# Editing an antibody against the SARM1 SAM domain

The target is the SAM domain of the human NAD(+) hydrolase SARM1.

Target sequence: WKEAEVQTWLQQIGFSKYCESFREQQVDGDLLLRLTEEELQTDLGMKSGITRKRFFRELTELKTF

Starting antibody Fv, numbered sequentially along each chain: VH: QVQLVQSGAEVKKPGASVKVSCKAFGYTFTSHYLHWVRQAPGQGLEWVGWINPKNGETNYAQKFQGRVTMTRDTSISTAYMELSRLRSDDTAVYYCARLDLDGDDETGPDYWGQGTMVTVSS VL: DIQMTQSPSSVSASVGDRVTIACRASQSIYDYFNWYQQRPGKAPQLLIYAASYLQSGVPSRFSGSGSGTDFTLTINSLQPEDFATYYCQQHRYNIVTFGGGTKLEIK

Backbone model:
């Protein structure tokens, strides 16, 4: 996936508020699959643990396709 | 202290428009979405839409598409909801609310304005 | 849009009773699901978020469960202050839908 596909996916799962930070960090499909909880919190602005849990759940759904 | 203060009650005739204001205090206005929720007398809650005050992006419930416009003025930390072509079944209390749906604000619960009664009668 | 079907529309119960309120989503919303309490003449207040997490200050007699499409609010040992209207709410995809409400009344 390119950065544009990641942006579209974020919008589809209702995470549009993080699109700017993911764009600034140039998150593509390879980086997306390697993101850690710490990077989501500190680098991508996901301050809530529940939001990070939801993100990884959405990512797991993506991986199973 | 976080506070949302809404404009006063409105009485309108069918076919008119109404514009309700919501002024934010006690936090950075652009840091949170603002939602509009209405409640007709004796009825349940109905979501109208949200606005992102940072960039002006909006999302409206399908029922209100084409009749509602949400705007904001960041210089005075104020959000607005305008509903046009009013009908009697638009009679309701309209709330603005800062809802923490995603849990991103660890220090803040939901905050609701005091509500604005809009009455549409001939 | 996602529809939220809440049942029952009203419940009559006594102090000390256990009450269960159900909510069903028209499609999967995972845990993008909240419960609200509204006392007469007041704005709604968040009770439970992420289906099962109690908001700060909410008594432990409240509990939430479910994920996907079927959700439940349980109130153990009802207190006088719990007689209110309860709304479920979903927010997946940044679209908000409330259920129709359940009025909990003194028997």
């Amino acid at each position: 996936w390119k950065e544009a596909e990641v942006q579209t996916w974020l919008q589809q799962i209702g995470f549009s508020k993080y699109c700017e930070s993911f764009r600034e960090q140039q998150v593509d499909g390879d980086l997306l699959l390697r993101l850690t909880e710490e990077e989501l919190q500190t680098d991508l602005g996901m301050k809530s643990g529940i939001t990070r849990k939801r993100f990884f759940r959405e990512l797991t759904e993506l991986k199973t396709f | 202290q976080v506070q949302l203060v809404q404009s006063g009650a409105e009485v309108k005739k069918p076919g008119a428009s109404v514009k309700v204001s919501c002024k934010a205090f006690g936090y950075t206005f652009t840091s949170h979405y603002l939602h509009w929720v209405r409640q007709a007398p004796g009825q349940g809650l109905e979501w109208v839409g949200w606005i992102n005050p940072k960039n002006g992006e909006t999302n409206y419930a399908q029922k209100f598409q084409g009749r509602v416009t949400m705007t904001r003025d960041t210089s005075i930390s104020t959000a607005y909801m305008e509903l046009s072509r009013l009908r009697s079944d638009d009679t309701a209390v309209y709330y603005c609310a800062r809802l923490d749906l995603d849990g991103d604000d660890e220090t803040g619960p939901d905050y609701w304005g005091q509500g604005t009664m809009v009455t549409v009668s001939s | 849009d996602i529809q939220m079907t809440q049942s029952p529309s009203s419940v009559s119960a006594s102090v000390g009773d256990r009450v269960t309120i159900a909510c069903r989503a028209s499609q999967s919303i995972y845990d993008y699901f909240n419960w609200y309490q509204q006392r007469p003449g007041k704005a709604p207040q968040l009770l439970i978020y992420a289906a099962s997490y109690l908001q700060s200050g909410v008594p432990s007699r409240f509990s939430g469960s479910g994920s996907g499409t079927d959700f439940t609010l349980t109130i153990n040992s009802l207190q006088p202050e719990d007689f209110a209207t309860y709304y479920c709410q979903q927010h997946r995809y940044n679209i908000v839908t409330f259920g129709g409400g359940t009025k909990l009344e003194i028997k």

All structures and binding effects here are predicted by computer rather than measured.

## 1. Heavy Y33F + G103L

Would heavy Y33F + G103L be a gain or a loss for binding?

Prediction: A loss.

The edits remove a hydroxyl from CDR-H1 and add a hydrophobic side chain to CDR-H3. Neither this variant nor the starting design can be placed reliably on the target, so contacts cannot explain the result. The starting design remains the parent, the design on which the next variant is built.

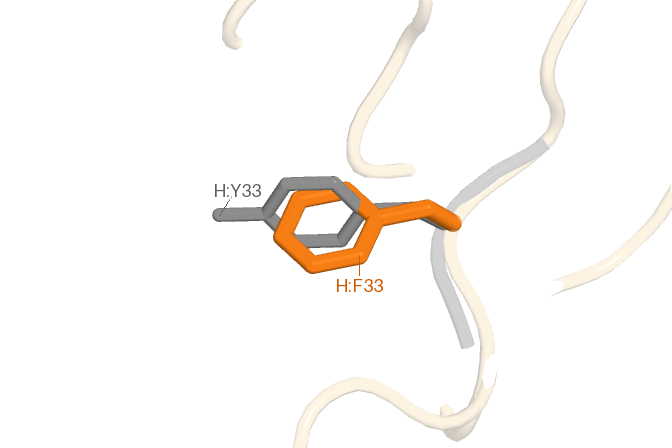
Heavy Y33F, with the old binder laid onto the new pose and no target residue near enough to draw; close-ups show old side chains in gray, new ones in orange and target residues in blue. Only one of the repeated predictions is pictured each time, with dashes for its possible hydrogen bonds; the text follows the consensus of the predictions, so the two can differ.

## 2. Light Y32W + A50L

If light Y32W + A50L were made, would binding suffer?

Prediction: Yes, it would suffer.

Both edits add bulk, one in CDR-L1 and one in CDR-L2. The antibody still has no convincing position on the target, leaving the cause unclear. Neither edit is kept.

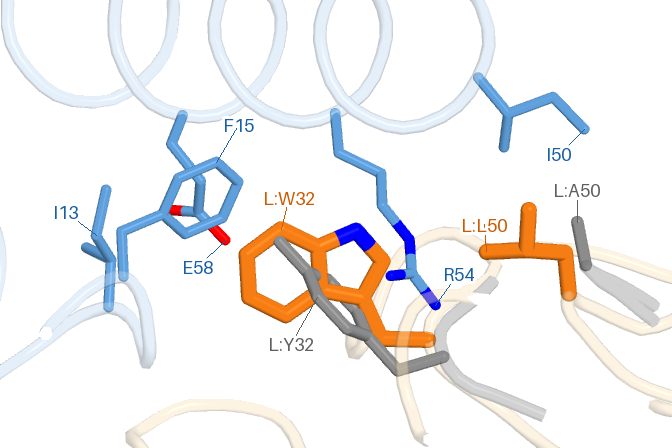
Light Y32W + A50L, with target Ile13, Phe15, Ile50, Arg54 and Glu58.

## 3. Heavy T107D + light N94G

Is heavy T107D + light N94G positive, negative or null for affinity?

Prediction: Positive, most likely.

A credible pose appears, although heavy Asp107 in CDR-H3 makes no lasting target contact and light Gly94 in CDR-L3 only grazes target Gly14. The benefit may come through loop shape, but neither edit can be credited alone. This variant becomes the parent.

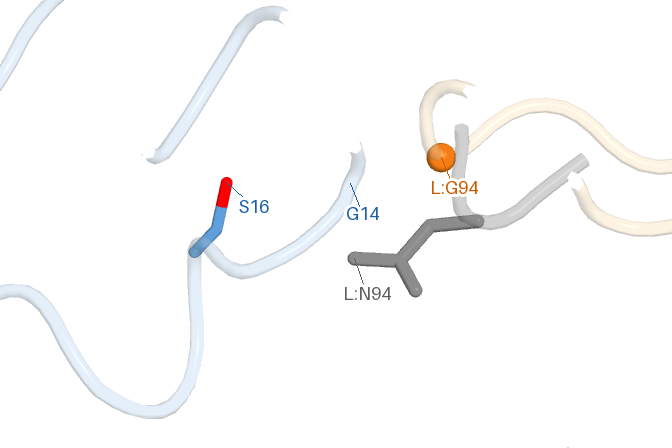
Light N94G, with target Gly14 and Ser16.

## 4. Heavy K54R + D104P + light R92H

Does heavy K54R + D104P + light R92H look like a gain or a loss?

Prediction: Seemingly a large loss.

In the parent, heavy Lys54 in CDR-H2 forms a salt bridge with target Glu20, and light Arg92 in CDR-L3 pairs with target Glu58 and Glu61. The variant has no dependable pose. Mostly uncharged histidine may be a poor substitute for arginine, or proline may distort CDR-H3. The parent stays.

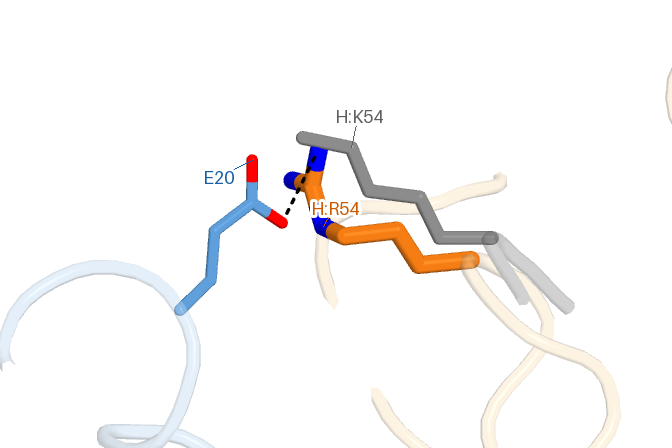
Heavy K54R, with target Glu20.

## 5. Heavy D102E + light Y49K + H91W

Would heavy D102E + light Y49K + H91W help or hurt binding?

Prediction: Neither one.

Heavy Asp102 in CDR-H3 forms a salt bridge with target Arg54. The longer glutamate pairs with target Lys17 instead and hydrogen-bonds to Tyr18 and Thr51. Light Trp91 rests against target Arg54, which histidine only brushes, while the framework edit light Y49K gives up packing against target Ile50. Gains and losses may cancel, and the parent is unchanged.

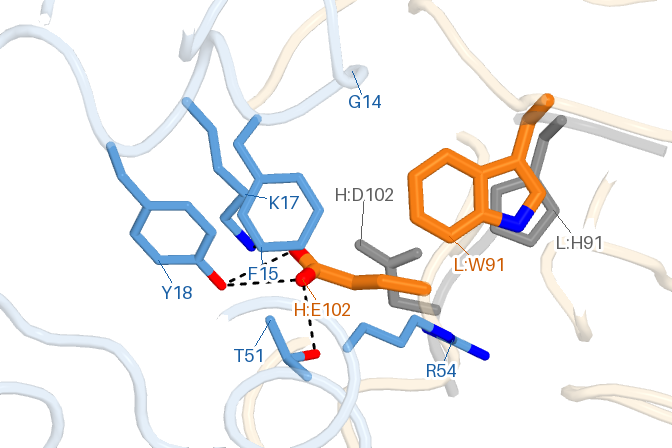
Heavy D102E + light H91W, with target Gly14, Phe15, Lys17, Tyr18, Thr51 and Arg54.

## 6. Heavy E57H + light Y32H

Would binding suffer with heavy E57H + light Y32H?

Prediction: Yes, badly.

In the parent, heavy Glu57 in CDR-H2 just reaches target Gln11, whereas light Tyr32 lies against target Arg54 and hydrogen-bonds to Glu58. With both histidines, the pose becomes uncertain. Losing the tyrosine is the likelier cause, though it is not tested alone. Both edits are dropped.

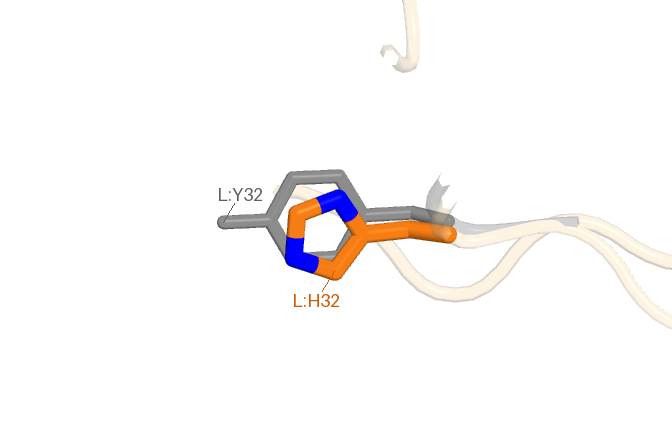
Light Y32H, with the old binder laid onto the new pose and no target residue near enough to draw.

## 7. Heavy G103L

Does heavy G103L rate as positive, negative or null for affinity?

Prediction: Strongly positive, most likely.

Heavy Gly103 has no stable target contact, but leucine settles against target Ile50, plausibly shielding both hydrophobic side chains from water. Nearby, heavy Asp102 and Asp104 now pack against target Lys17, and Asp102 trades its salt bridge with target Arg54 for a backbone hydrogen bond to Thr51.

The same edit is part of the loss in variant 1, so its benefit may depend on an established pose. This variant becomes the parent.

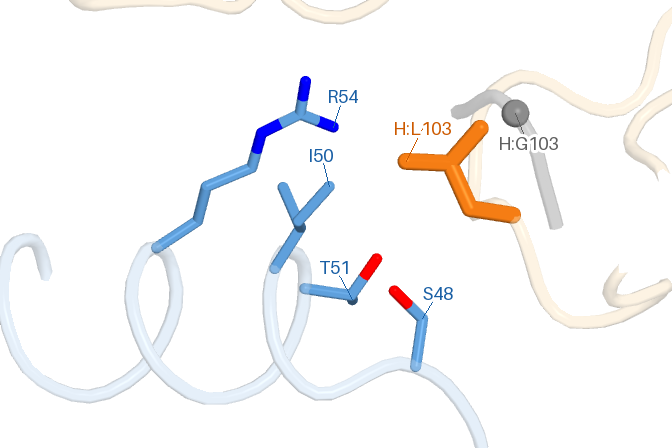
Heavy G103L, with target Ser48, Ile50, Thr51 and Arg54.

## 8. Heavy Y33F + P109G + light A51V

Is heavy Y33F + P109G + light A51V a gain or a loss for binding?

Prediction: Seemingly a slight gain.

Heavy Tyr33 packs against target Lys17 and hydrogen-bonds to its backbone. Phenylalanine loses that bond but lies against both Ser16 and Lys17, suggesting that the ring is enough in this pose. Heavy position 109 and light position 51 make no persistent target contact before or after. The gain cannot be assigned to one edit, and all three carry forward.

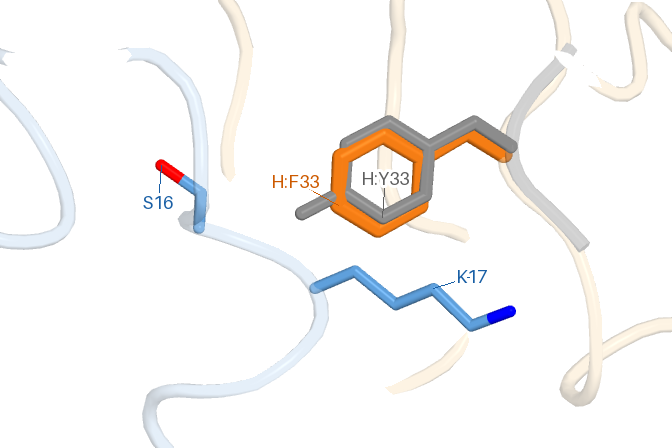
Heavy Y33F, with target Ser16 and Lys17.

## 9. Heavy E57Q

Would heavy E57Q be a gain or a loss for binding?

Prediction: Neither one.

Glutamine keeps the size of glutamate without its charge, and both only skim target Gln11 and Ser16. Heavy Asp102 loses a salt bridge with target Lys17 at no evident cost. The charge at heavy position 57 appears to matter little, and the parent stays.

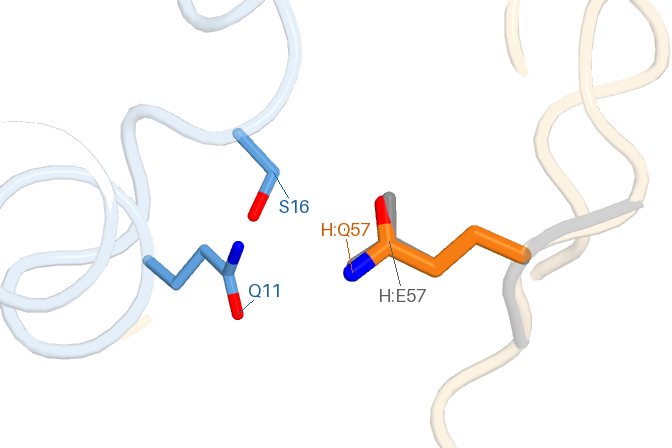
Heavy E57Q, with target Gln11 and Ser16.

## 10. Light H91W

If light H91W were made alone, would binding suffer?

Prediction: Yes, severely.

Tryptophan turns a glancing contact with target Arg54 into real packing, but CDR-H3 contacts shift. Although some new ones form, heavy Leu101 loses its backbone hydrogen bond to target Arg54, and heavy Asp102 loses its packing against target Lys17 and its backbone bond to Thr51.

The larger ring may crowd this arrangement of the loop. Variant 5 perhaps tolerates it because its CDR-H3 differs, with Glu102 and Gly103. The parent keeps light His91.

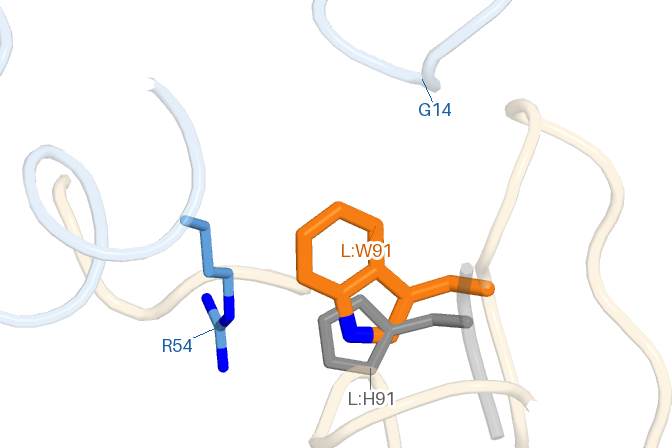
Light H91W, with target Gly14 and Arg54.

## 11. Heavy L103G

Is heavy L103G positive, negative or null for affinity?

Prediction: Strongly negative, most likely.

Returning to glycine removes the packing against target Ile50 and leaves a faint touch on Ser48. Heavy Asp102 regains its salt bridge with target Arg54, but heavy Leu101 loses its backbone bond to that residue, and heavy Lys54 parts from target Glu20. The leucine seems to steady the interface well beyond its own contact, and it stays.

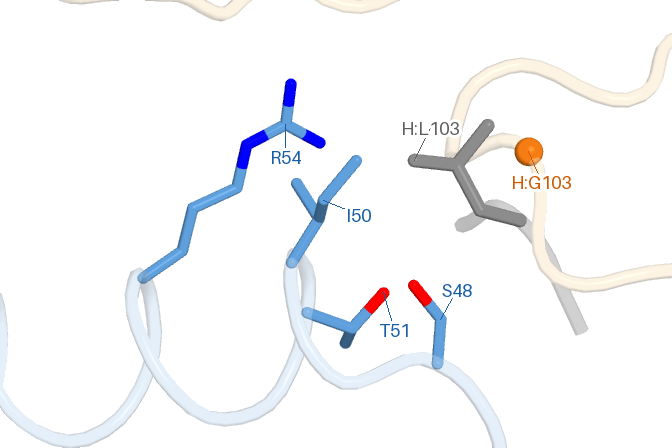
Heavy L103G, with target Ser48, Ile50, Thr51 and Arg54.

## 12. Light D31W + H91T

Does light D31W + H91T look like a gain or a loss?

Prediction: Seemingly a large loss.

Light Asp31 in CDR-L1 forms salt bridges with target Arg54 and Arg57, plus a backbone hydrogen bond to Arg54. The variant cannot be placed with confidence. A bulky, neutral tryptophan probably suits those arginines poorly, though replacing light His91, which lightly touches target Arg54, may contribute. Neither edit is kept.

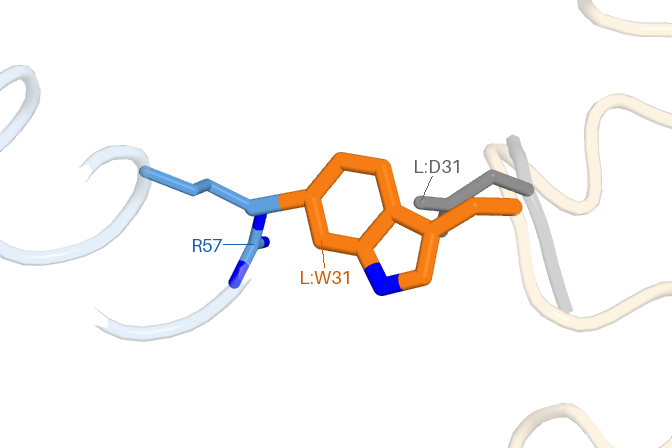
Light D31W, with the old binder laid onto the new pose and target Arg57 drawn.

## 13. Heavy H32Y + L103G + light Y30L

Would heavy H32Y + L103G + light Y30L be a gain or a loss?

Prediction: A large loss.

Heavy position 32 has no steady target contact either way. Light Leu30 keeps the tyrosine's packing against target Arg57 but loses both packing and a hydrogen bond with Glu61. Heavy L103G again gives up target Ile50. That edit alone is very costly in variant 11, so the other two cannot be judged here. The parent stays.

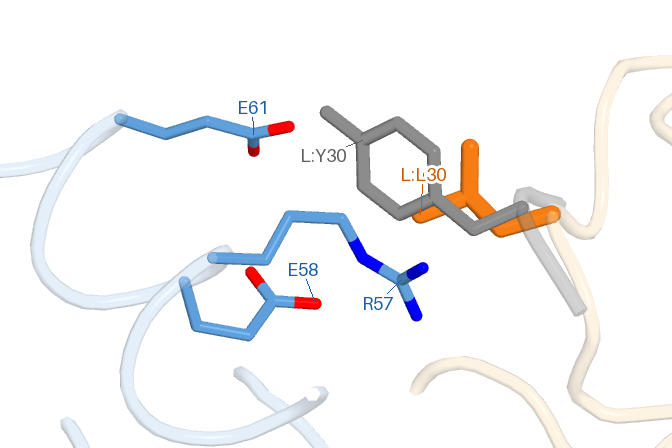
Light Y30L, with target Arg57, Glu58 and Glu61.

## 14. Heavy E57N + light R92K

Would binding suffer with heavy E57N + light R92K?

Prediction: Yes, it would.

Light Arg92 forms salt bridges with target Glu58 and Glu61, while lysine scarcely reaches Glu58. The charge is the same, so arginine's longer reach and forked tip probably matter. The shorter heavy Asn57 also loses marginal contacts with target Gln11 and Ser16 and may share the blame. Both edits are dropped.

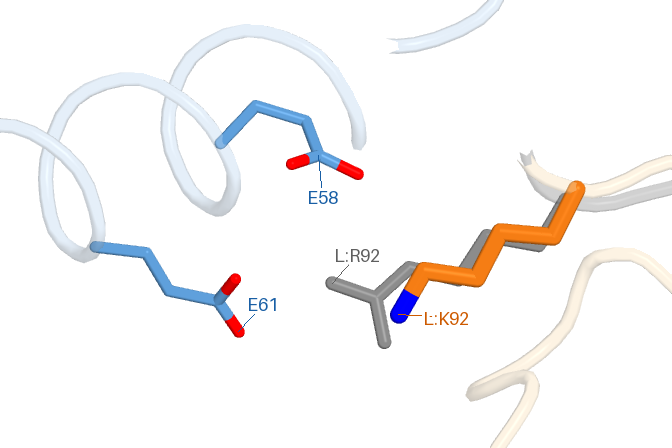
Light R92K, with target Glu58 and Glu61.

## 15. Heavy D102E + light D31E

Does heavy D102E + light D31E rate as positive, negative or null for affinity?

Prediction: Null, most likely.

Each acid grows by one carbon. Light Glu31 preserves the contacts with target Arg54 and Arg57. Heavy Glu102 loses the salt bridge with target Lys17 but still packs there, keeps the backbone bond to Thr51 and adds packing against Tyr18. Heavy Leu101 loses its backbone bond to target Arg54, so that bond alone probably does not explain the earlier losses. The parent is unchanged.

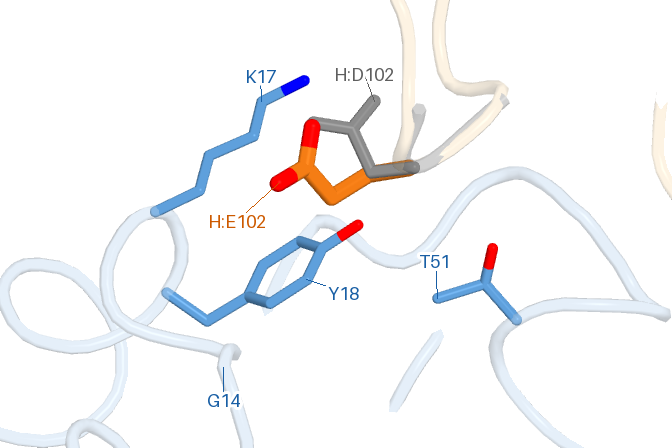
Heavy D102E, with target Gly14, Lys17, Tyr18 and Thr51.

## 16. Heavy L103G + light G94N

Is heavy L103G + light G94N a gain or a loss for binding?

Prediction: Seemingly a large loss.

Light Gly94 only brushes target Ile13 and Gly14, whereas asparagine packs against Gln11 and hydrogen-bonds to Ser16. However, heavy Gly103 leaves target Ile50, and heavy Asp102 loses its hold on target Lys17. The missing leucine could account for the result, leaving the asparagine's own effect unknown. The parent stays.

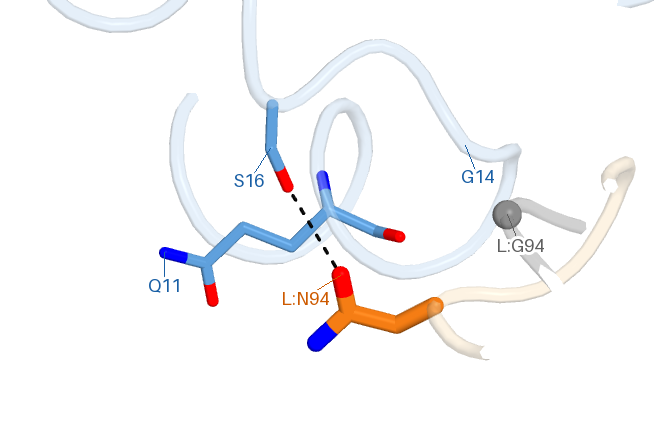
Light G94N, with target Gln11, Gly14 and Ser16.

## 17. Heavy D104N + light H91W + Y93L

Would heavy D104N + light H91W + Y93L help or hurt binding?

Prediction: It would hurt a great deal.

Heavy Asn104 keeps contact with target Tyr18 and Lys47 and adds hydrogen bonds to the backbone of Gly45 and Ser48, but as a neutral residue it loses the salt bridge with Lys17. Light position 93 remains peripheral. Light Trp91 presses against target Phe15 and Arg54, and the same CDR-H3 contacts vanish as in variant 10, making it the leading suspect. None of these edits is kept.

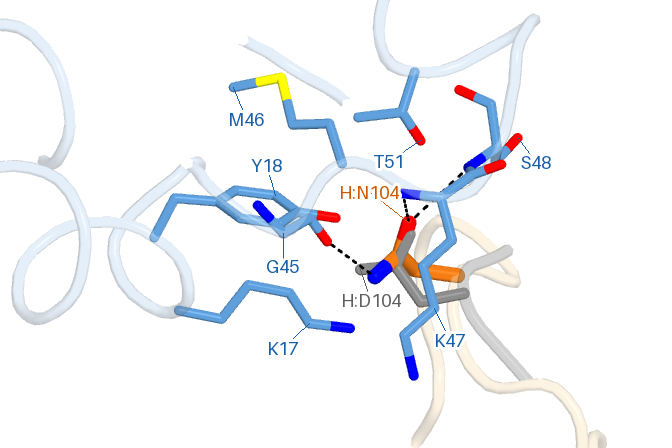
Heavy D104N, with target Lys17, Tyr18, Gly45, Met46, Lys47, Ser48 and Thr51.

## The best design

Variant 8 is the best overall, carrying heavy Y33F + G103L + T107D + P109G and light A51V + N94G. It is predicted to bind far better than the starting design, with moderate confidence in the modelled interface.

Final sequence: VH: QVQLVQSGAEVKKPGASVKVSCKAFGYTFTSHFLHWVRQAPGQGLEWVGWINPKNGETNYAQKFQGRVTMTRDTSISTAYMELSRLRSDDTAVYYCARLDLDLDDEDGGDYWGQGTMVTVSS VL: DIQMTQSPSSVSASVGDRVTIACRASQSIYDYFNWYQQRPGKAPQLLIYAVSYLQSGVPSRFSGSGSGTDFTLTINSLQPEDFATYYCQQHRYGIVTFGGGTKLEIK

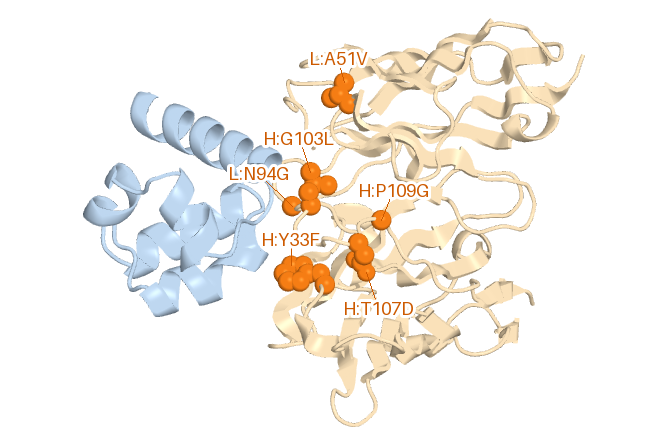
The whole final complex, with the target in pale blue, the binder in pale orange and side chains that differ from the start as orange spheres.

## What this target wants from a binder

The predictions favor hydrophobic cover for target Ile50. Heavy Leu103 is the best-supported choice, tested alone in both directions, and light Ala50 and Tyr53 pack against the same residue.

Around that contact, they favor complementary charges. Heavy Asp102 and Asp104 meet target Lys17, and light Asp31 meets target Arg54 and Arg57, with glutamate tolerated at heavy 102 and light 31. Heavy Lys54 pairs with target Glu20, and light Arg92 spans target Glu58 and Glu61.

Aromatic rings complete the modelled interface. Heavy Phe33 and Trp50 lie against target Ser16, while light Tyr30 and Tyr32 each pack against a target arginine and hydrogen-bond to a target glutamate.

In the final design, the predictions most clearly disfavor glycine at heavy 103 and tryptophan at light 91, despite the latter's added packing. Less certainly, because the edits come in groups, they argue against removing the acid at light 31 or replacing light Tyr32 or Arg92, even when lysine preserves the arginine's charge.